# Side-chain swaps in a minibinder against an Anaerolineae transcriptional repressor

The chemical problem at this site was to cover exposed aromatic and aliphatic side chains while also satisfying the polar groups and opposing charges scattered among them. The target was a transcriptional repressor from an Anaerolineae bacterium, possibly a single domain of it, and the binder was a 66-residue miniprotein. All structures and effects reported here were predicted computationally, not measured.

Target sequence: MTMTFQQQARDAIRDSGGRITPQREILFDLLAHVENDIDADALFRLAAQQDPNISLPTVYRTLNTLEDADVIAAQYVSTDHERKVYRVNNRKNVFHFTCRRCGKVTPVTSKLVDQLRRELGSQIGADVVTLCMCAGGLCEDCRKEESGL

Starting binder: SDGLTPRQRARLRRLARYAVEHLPRPEDEDPVAKEEFKENILRNHAIRGAKARQFLRYLAEELAAQ

Computed backbone of the complex, before any changes:
């Protein structure tokens, strides 16, 4: 029997001593259904559309609890690693491409990430769990615009 | 002049304004809750070192301007 993300999130909140509130259920459902990674501000804005009384401190506390429990994973995007985004922890090797012209953020993956992770781990005798990478350039649409297609 | 770019400073200022908008209300002015919120915002935006000091400075300025 496979537990849903929402059940795992509830368990994490209860284990931390927190309560399951309607506001937190909104956050769980949003996290479960986003196709791309999401930052805390975007999550708050979507949640506030459903419940205007949700507070930003509640969003931060919830994300921290879920991250600490490994129910969601954090990743850093942008060239200076200043933007923190979250996703349901599914162990995909997902990184982000940012278009320097339009700002579109596109998730990307590569089978080479697992190989790199293992190689670095072997080199230093460590269990490498996190690998942070950034990609930038022109997305397909902006590339076509510059080419006149 | 302090190692932060204009873009970084602008982001920290915007975040400080955003934090002031969403800090716990006066009826809930628990000092512990306020400090927890500051720590959580720094963590959720990966702000450390000189950036954290500048963010807190902007936050103080925004609170004083109210």
């Amino acid at each position: 029997m496979t537990m849903t993300f929402q059940q795992q999130a509830r368990d994490a909140i209860r284990d931390s001593g927190g309560r399951i509130t309607p506001q937190r259920e909104i956050l769980f459902d949003l996290l479960a259904h986003v196709e791309n990674d999401i930052d805390a501000d975007a999550l708050f804005r979507l949640a506030a559309q459903q419940d205007p009384n949700i507070s930003l401190p509640t969003v931060y506390r919830t994300l921290n609890t879920l991250e600490d429990a490994d129910v969601i994973a954090a990743q850093y995007v942008s060239t200076d690693h200043e933007r923190k985004v979250y996703r349901v922890n599914n162990r995909k090797n997902v990184f982000h491409f940012t278009c320097r012209r339009c700002g579109k953020v596109t998730p990307v993956t590569s089978k080479l990430v697992d190989q790199l992770r293992r190689e670095l781990g072997s080199q230093i005798g460590a269990d490498v769990v996190t690998l942070c990478m950034c990609a930038g350039g022109l997305c397909e649409d902006c590339r076509k615009e510059e080419s006149g297609l | 002049s302090d190692g932060l770019t204009p873009r970084q400073r602008a982001r920290l200022r915007r975040l400080a304004r955003y934090a002031v908008e969403h800090l716990p209300r006066p009826e809930d002015e628990d000092p512990v809750a306020k400090e927890e919120f500051k720590e959580n915002i720094l963590r959720n935006h990966a702000i450390r070192g000189a950036k954290a000091r500048q963010f807190l400075r902007y936050l103080a300025e925004e609170l004083a301007a109210q």

Initially, the binder's second helix lay against the target helix bearing Tyr60, Arg61 and Asn64, while its first and third helices both reached the target's loop residue Glu82. Every swap below was made in the binder and compared with the baseline, the best design up to that point.

## 1. Gln8→Phe + Arg11→Ile

In the Gln8→Phe + Arg11→Ile variant, the predicted interaction with the target was weakened, and no reliable pose emerged. In the binder's first helix, Gln8 had hydrogen-bonded to target Glu82, which Arg11 only grazed. Neither replacement side chain could donate a hydrogen bond, a plausible handicap beside a carboxylate. The starting design remained the baseline.

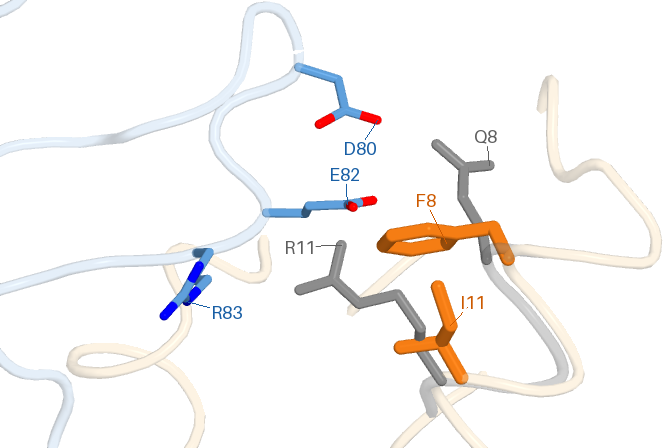
Gln8→Phe + Arg11→Ile near target Asp80, Glu82 and Arg83, with old side chains in gray, new ones in orange and target residues in blue. Only one of the repeated predictions is pictured each time, with dashes for its possible hydrogen bonds; the text goes by what most predictions agree on, which may be fewer bonds.

## 2. Phe37→Trp + Arg43→Glu

With Phe37→Trp + Arg43→Glu, the binder was predicted to grip the target worse, and its placement became uncertain. In the second helix, Phe37 had rested on target Leu56, Pro57 and Tyr60, while Arg43 formed salt bridges with target Glu67 and Asp68. Charge repulsion or an oversized indole could have been responsible. Neither swap was kept.

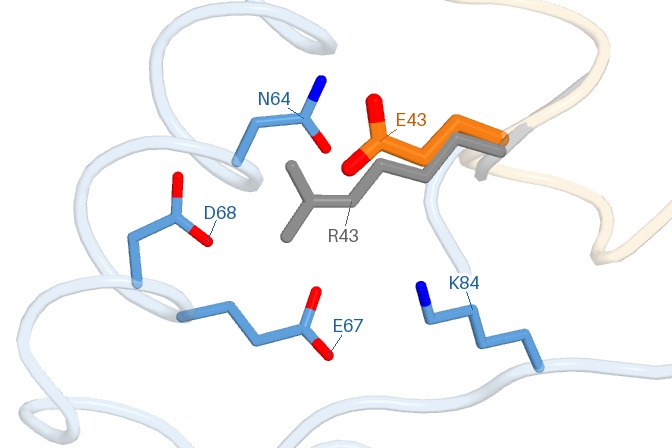
Arg43→Glu overlaid on the baseline pose, with target Asn64, Glu67, Asp68 and Lys84.

## 3. Ala46→Gly

Ala46→Gly made predicted binding essentially no different. This loop alanine had packed against target Tyr76, whereas glycine only brushed Tyr76 and Lys84 of the target. The methyl group apparently contributed little, and the baseline stood.

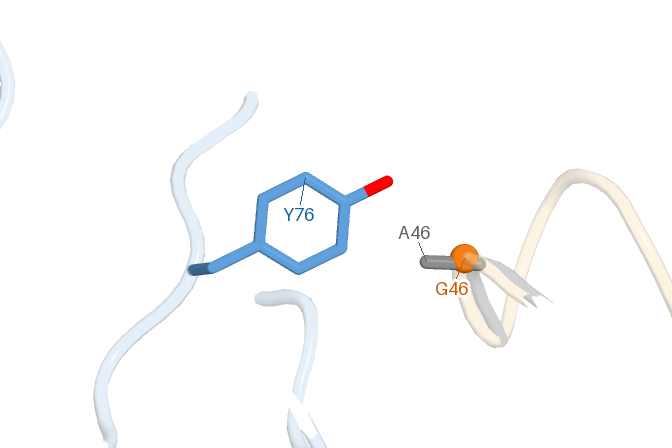
Ala46→Gly beside target Tyr76.

## 4. Glu36→Leu + Asn40→Glu

The Glu36→Leu + Asn40→Glu variant showed poorer predicted binding and had no dependable pose. In the second helix, Glu36 had formed a salt bridge with target Arg61, and Asn40 had lain on target Tyr60 while hydrogen-bonding to target Asn64. Leucine could not pair with a charge, and glutamate lacked the amide's donor group. Either might have mattered, and both were discarded.

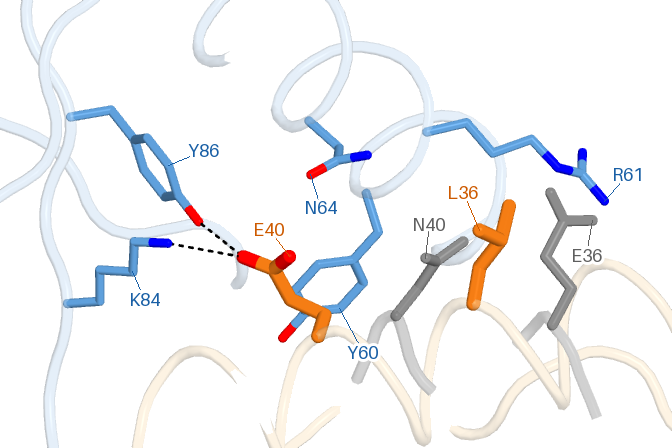
Glu36→Leu + Asn40→Glu with target Tyr60, Arg61, Asn64, Lys84 and Tyr86.

## 5. Asp2→Ser + His45→Asn

The Asp2→Ser + His45→Asn variant was expected to bind more strongly than the baseline. Position 2, near the binder's N terminus, made no lasting target contact in either form. His45, ending the second helix, had packed against and hydrogen-bonded to target Tyr60, whereas Asn45 merely skimmed target Glu82.

Nearby, binder Asn44 gained a backbone-to-backbone hydrogen bond with target Lys84. Binder Arg43 gained a backbone hydrogen bond to target Tyr76 but lost its salt bridges and its packing on target Asn64. The smaller residue may have let the helix end resettle, although the swaps were not separated. This variant became the baseline.

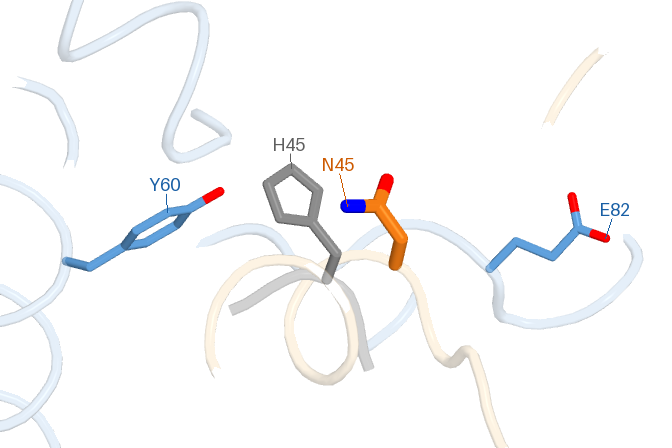
His45→Asn with target Tyr60 and Glu82.

## 6. Arg11→Leu + Arg43→Met

Once Arg11→Leu + Arg43→Met was made, the modelled grip was far looser than the baseline's, with no trustworthy pose. Binder Arg11 had by now packed on target Glu82 and hydrogen-bonded to its backbone, while Arg43 had its backbone hydrogen bond to target Tyr76. Removing positive charge near acidic parts of the target was a plausible cause. The pair was rejected.

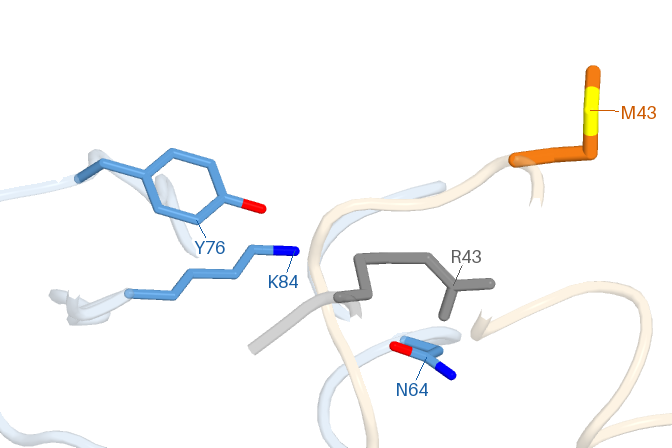
Arg43→Met overlaid on the baseline pose, with target Asn64, Tyr76 and Lys84.

## 7. Asn40→Ser + Asn45→His

In the Asn40→Ser + Asn45→His variant, the computed interaction was weakened and the pose was unresolved. Serine was perhaps too short to reproduce the packing of binder Asn40 on target Tyr60 and its hydrogen bond to target Asn64. However, histidine had also returned at position 45, where asparagine had only grazed target Glu82, so the cause was ambiguous. Both asparagines stayed.

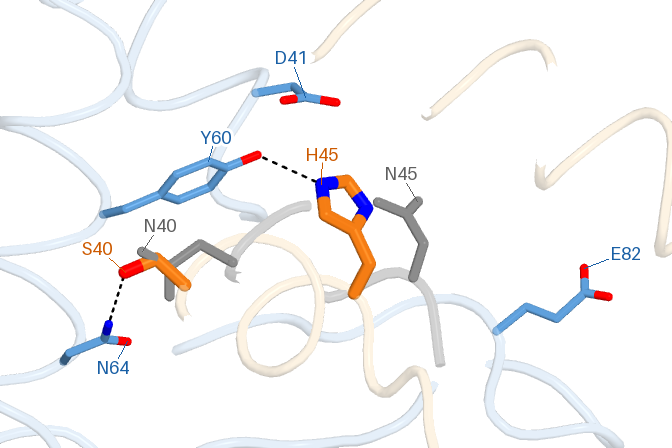
Asn40→Ser + Asn45→His with target Asp41, Tyr60, Asn64 and Glu82.

## 8. Phe37→Val + Asn45→Lys

With Phe37→Val + Asn45→Lys, the binder was predicted to grip the target far worse and could not be placed reliably. Valine probably could not cover target Leu56, Pro57 and Tyr60 as the phenyl ring had. Lysine also put a long, charged chain where Asn45 had made only a glancing contact with target Glu82. The baseline was unchanged.

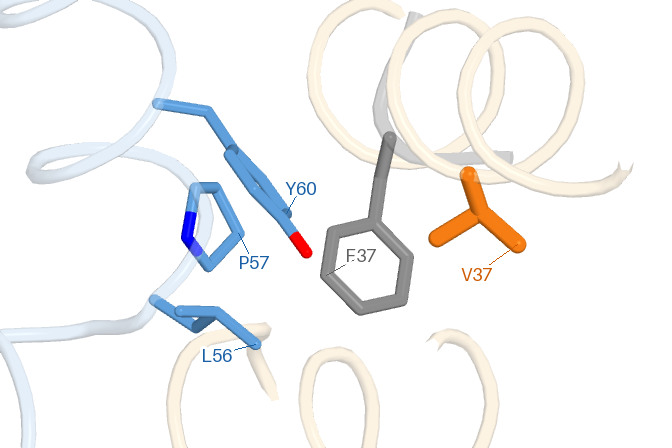
Phe37→Val overlaid on the baseline pose, with target Leu56, Pro57 and Tyr60.

## 9. Glu39→Arg + Ile41→Phe

Glu39→Arg + Ile41→Phe made predicted binding much stronger. Both positions lay in the second helix, but residue 39 had no persistent target contact before or after. Phe41 packed on target Tyr60, as isoleucine had, perhaps with a better fit between the rings.

Binder Arg43 hydrogen-bonded to and packed on target Asn64 and recovered its salt bridge with target Glu67, while the backbone hydrogen bonds gained in variant 5 disappeared. An indirect effect of the charge reversal at position 39 could not be excluded. Both swaps were carried forward.

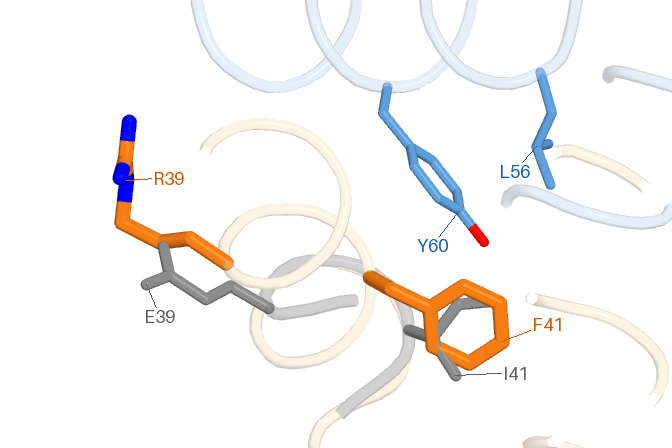
Glu39→Arg + Ile41→Phe with target Leu56 and Tyr60.

## 10. Arg11→Tyr

The Arg11→Tyr variant showed much poorer predicted binding, without a credible pose. Binder Arg11 had engaged target Glu82 through packing, a backbone hydrogen bond and a salt bridge. This single swap suggested a need for a long, positive side chain, consistent with the earlier paired swaps to isoleucine and leucine. Arginine was retained.

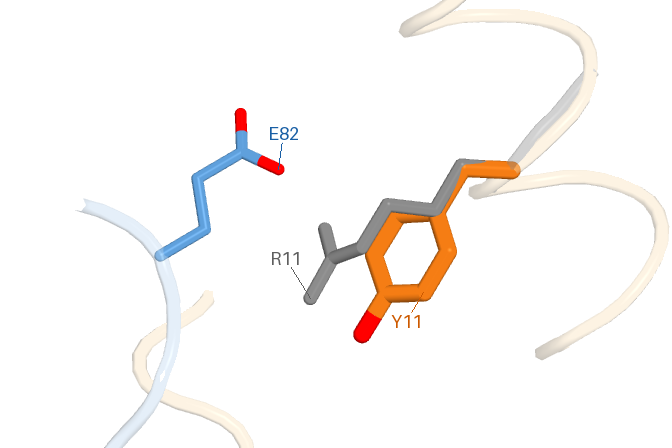
Arg11→Tyr overlaid on the baseline pose, with target Glu82.

## 11. Phe41→Trp

The Phe41→Trp variant was expected to bind far more weakly than the baseline, and its position on the target was uncertain. The space against target Tyr60 had accommodated both isoleucine and phenylalanine, so the larger indole probably exceeded it. The binder kept Phe41.

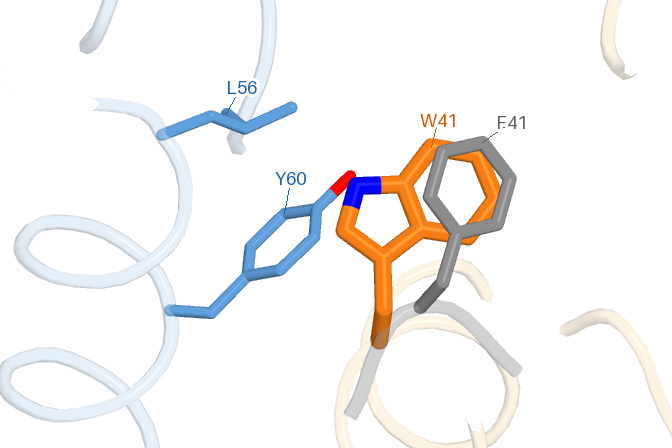
Phe41→Trp overlaid on the baseline pose, with target Leu56 and Tyr60.

## 12. Asn44→Tyr + Ala50→Glu

Once Asn44→Tyr + Ala50→Glu was made, the predicted grip was much looser than the baseline's. Asn44, in the second helix, had packed on target Tyr60 and hydrogen-bonded to target Asn64 and Tyr86. Tyrosine packed against all of these and target Leu63, but hydrogen-bonded only to the Asn64 backbone.

Binder Arg43 also lost its packing on target Asn64 and its backbone hydrogen bond to target Lys84. Position 50, in the third helix, stayed clear of the target. Extra bulk may have disturbed a closely fitted polar site, and neither swap was kept.

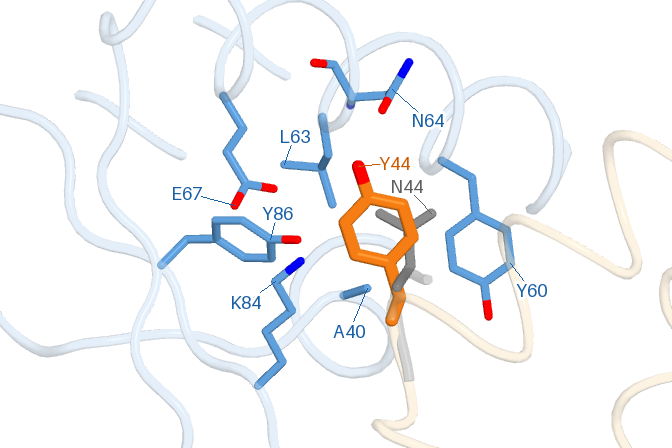
Asn44→Tyr with target Tyr60, Leu63, Asn64 and Tyr86 among the surrounding residues.

## 13. Ala33→Ser

In the Ala33→Ser variant, the predicted interaction was strengthened. Neither residue steadily touched the target, but the loop preceding the second helix gained contacts. Binder Asp28 hydrogen-bonded to target Ser55, Glu29 packed on target Gln23, and Asp30 formed a salt bridge with target Arg24.

Binder Glu36 and Phe37 stopped packing on target Arg61 and Leu56, respectively. Serine may have favored a loop shape that brought these acidic residues to the target. This variant became the baseline.

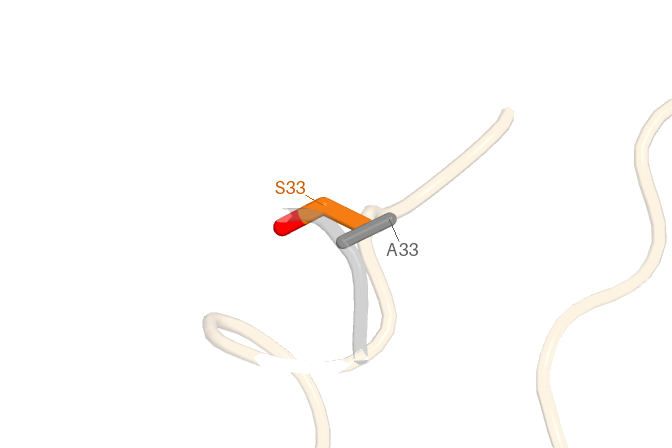
Ala33→Ser, with no target residue close enough to be drawn.

## 14. His22→Phe + Lys51→Arg

With His22→Phe + Lys51→Arg, the binder was predicted to grip the target about the same. In the first helix, Phe22 packed on target Phe44 and Leu56, as histidine had. In the third, Arg51 kept the salt bridge to target Glu82 and added packing, while binder Arg11 lost its packing there. Each replacement seemed to fill its predecessor's role, and the baseline stood.

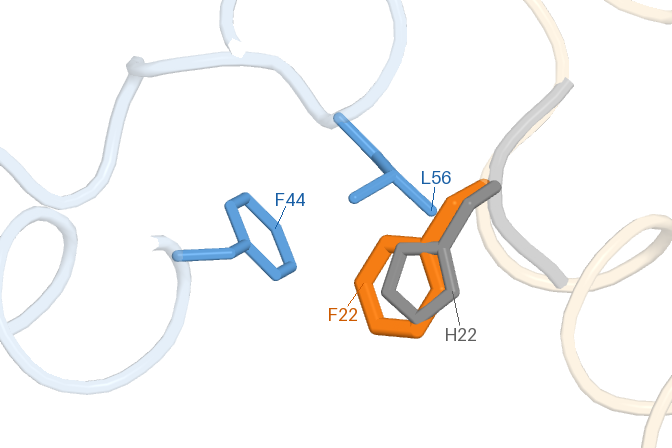
His22→Phe against target Phe44 and Leu56.

## 15. Glu29→Asp + Asn44→Lys

Glu29→Asp + Asn44→Lys made computed binding much weaker. The shorter loop residue exchanged packing on target Thr21 and Gln23 for a backbone hydrogen bond to target Arg19. Lys44 still hydrogen-bonded to target Asn64, but no longer to Tyr86, and brought a positive charge close to target Lys84.

Binder Arg43 and Asn45 also lost hydrogen bonds to target Asn64 and Tyr60, respectively. Crowding and repulsion at position 44 were plausible but unproven causes. The pair was discarded.

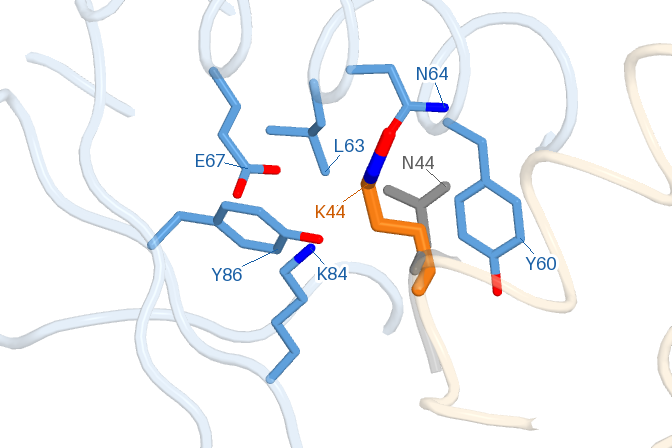
Asn44→Lys with target Tyr60, Asn64, Lys84 and Tyr86 among the surrounding residues.

## 16. Glu29→Arg

The Glu29→Arg variant showed roughly unchanged predicted binding. Arginine only brushed target Pro22 and Gln23, giving up the packing on Thr21 and Gln23. Binder Asp28 lost its hydrogen bond to target Ser55, but Asp30 gained one to target Thr58, suggesting that the loop could compensate. Glutamate stayed, although its charge appeared dispensable.

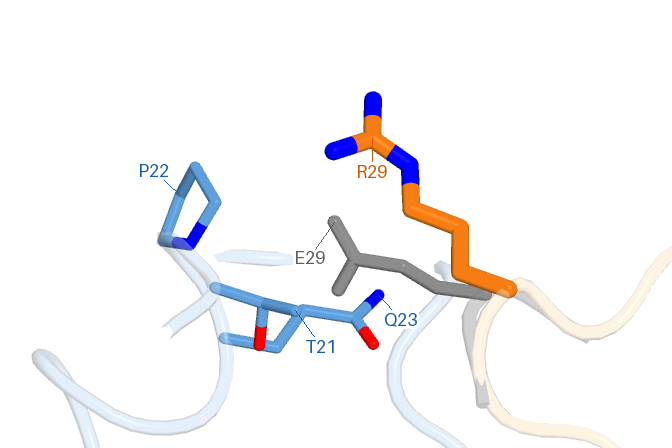
Glu29→Arg near target Thr21, Pro22 and Gln23.

## 17. Asn44→His + Arg48→Leu

The Asn44→His + Arg48→Leu variant was expected to bind more weakly than the baseline. His44 preserved the hydrogen bonds to target Asn64 and Tyr86, added one to the Tyr60 backbone, and extended its packing to Leu63 and Tyr86. Loop residue 48 lost its faint contacts with target Tyr76 and His81. These contacts did not readily explain the decline, and neither swap was kept.

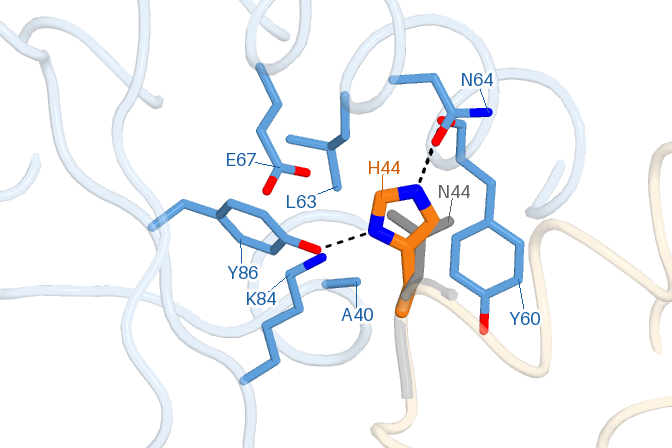
Asn44→His with target Tyr60, Leu63, Asn64 and Tyr86 among the surrounding residues.

## 18. Ser2→Asp + Asn45→His

Once Ser2→Asp + Asn45→His was made, the modelled grip was looser than the baseline's. Position 2 remained out of steady contact, and either residue at position 45 hydrogen-bonded to target Tyr60, so contacts offered no explanation. This reversal of variant 5 supported keeping Ser2 and Asn45 without distinguishing between them.

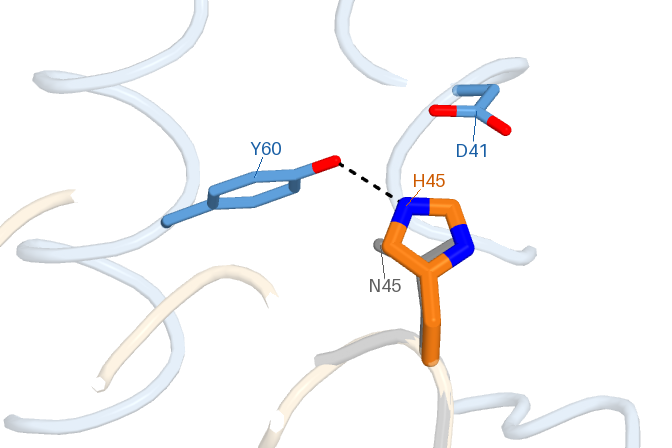
Asn45→His with target Asp41 and Tyr60.

## 19. Arg48→His

In the Arg48→His variant, the predicted interaction was preserved. Histidine gave up the arginine's marginal contacts with target Tyr76 and His81, which apparently mattered little. The baseline was retained.

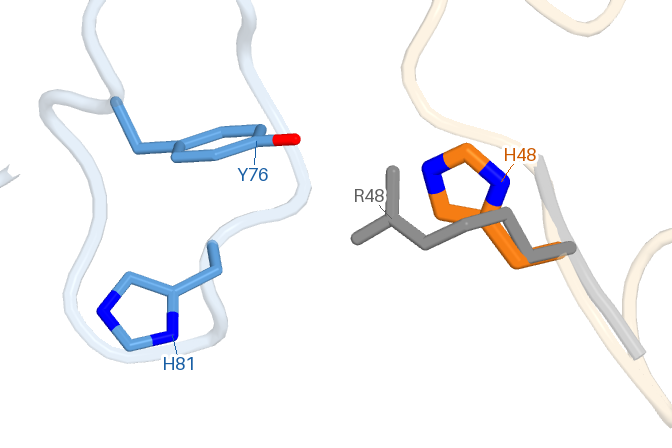
Arg48→His near target Tyr76 and His81.

## The resulting design

The best design was variant 13, carrying Asp2→Ser + Ala33→Ser + Glu39→Arg + Ile41→Phe + His45→Asn. It had a confidently modelled interface and was predicted to bind far better than the starting design.

Final binder: SSGLTPRQRARLRRLARYAVEHLPRPEDEDPVSKEEFKRNFLRNNAIRGAKARQFLRYLAEELAAQ

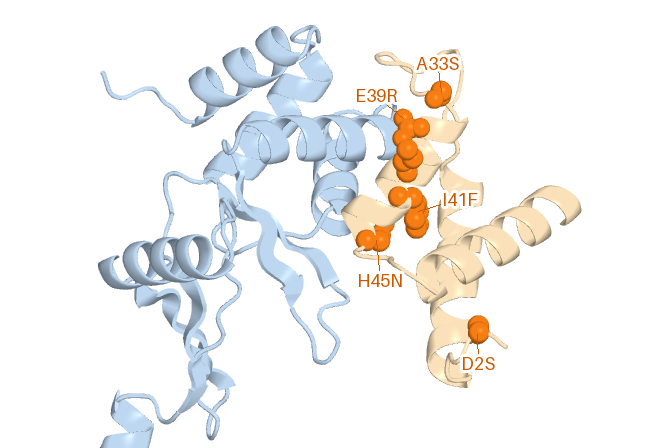
The whole final complex, with the target in pale blue, the binder in pale orange and side chains differing from the start as orange spheres.

## What this target wants from a binder

The predictions favored a close fit around target Tyr60, supplied by binder Phe37, Asn40, Phe41, Asn44 and Asn45. Position 41 suited a phenyl ring but not an indole. Compact amides at 40 and 44 hydrogen-bonded to target Asn64, with Asn44 also reaching Tyr86. Every variant that enlarged residue 44 or replaced Phe37 or Asn40 fared worse, although each included another swap.

Around this center, the predictions favored complementary charges: binder Arg11 and a basic residue at 51 for target Glu82, Arg43 for target Glu67 and Asp68, and Asp30 and Glu36 for target Arg61, with Asp30 also reaching Arg24. Evidence was most direct for Arg11. Binder Tyr18 and a ring at 22 covered target Leu56, and serine at 33 helped, apparently by positioning the acidic loop.

Binder positions 22, 29, 46, 48 and 51 each tolerated a substitution without predicted gain. The predictions argued against adding bulk beside target Tyr60, replacing the arginines that faced acidic residues, or assuming that more contacts meant a better design.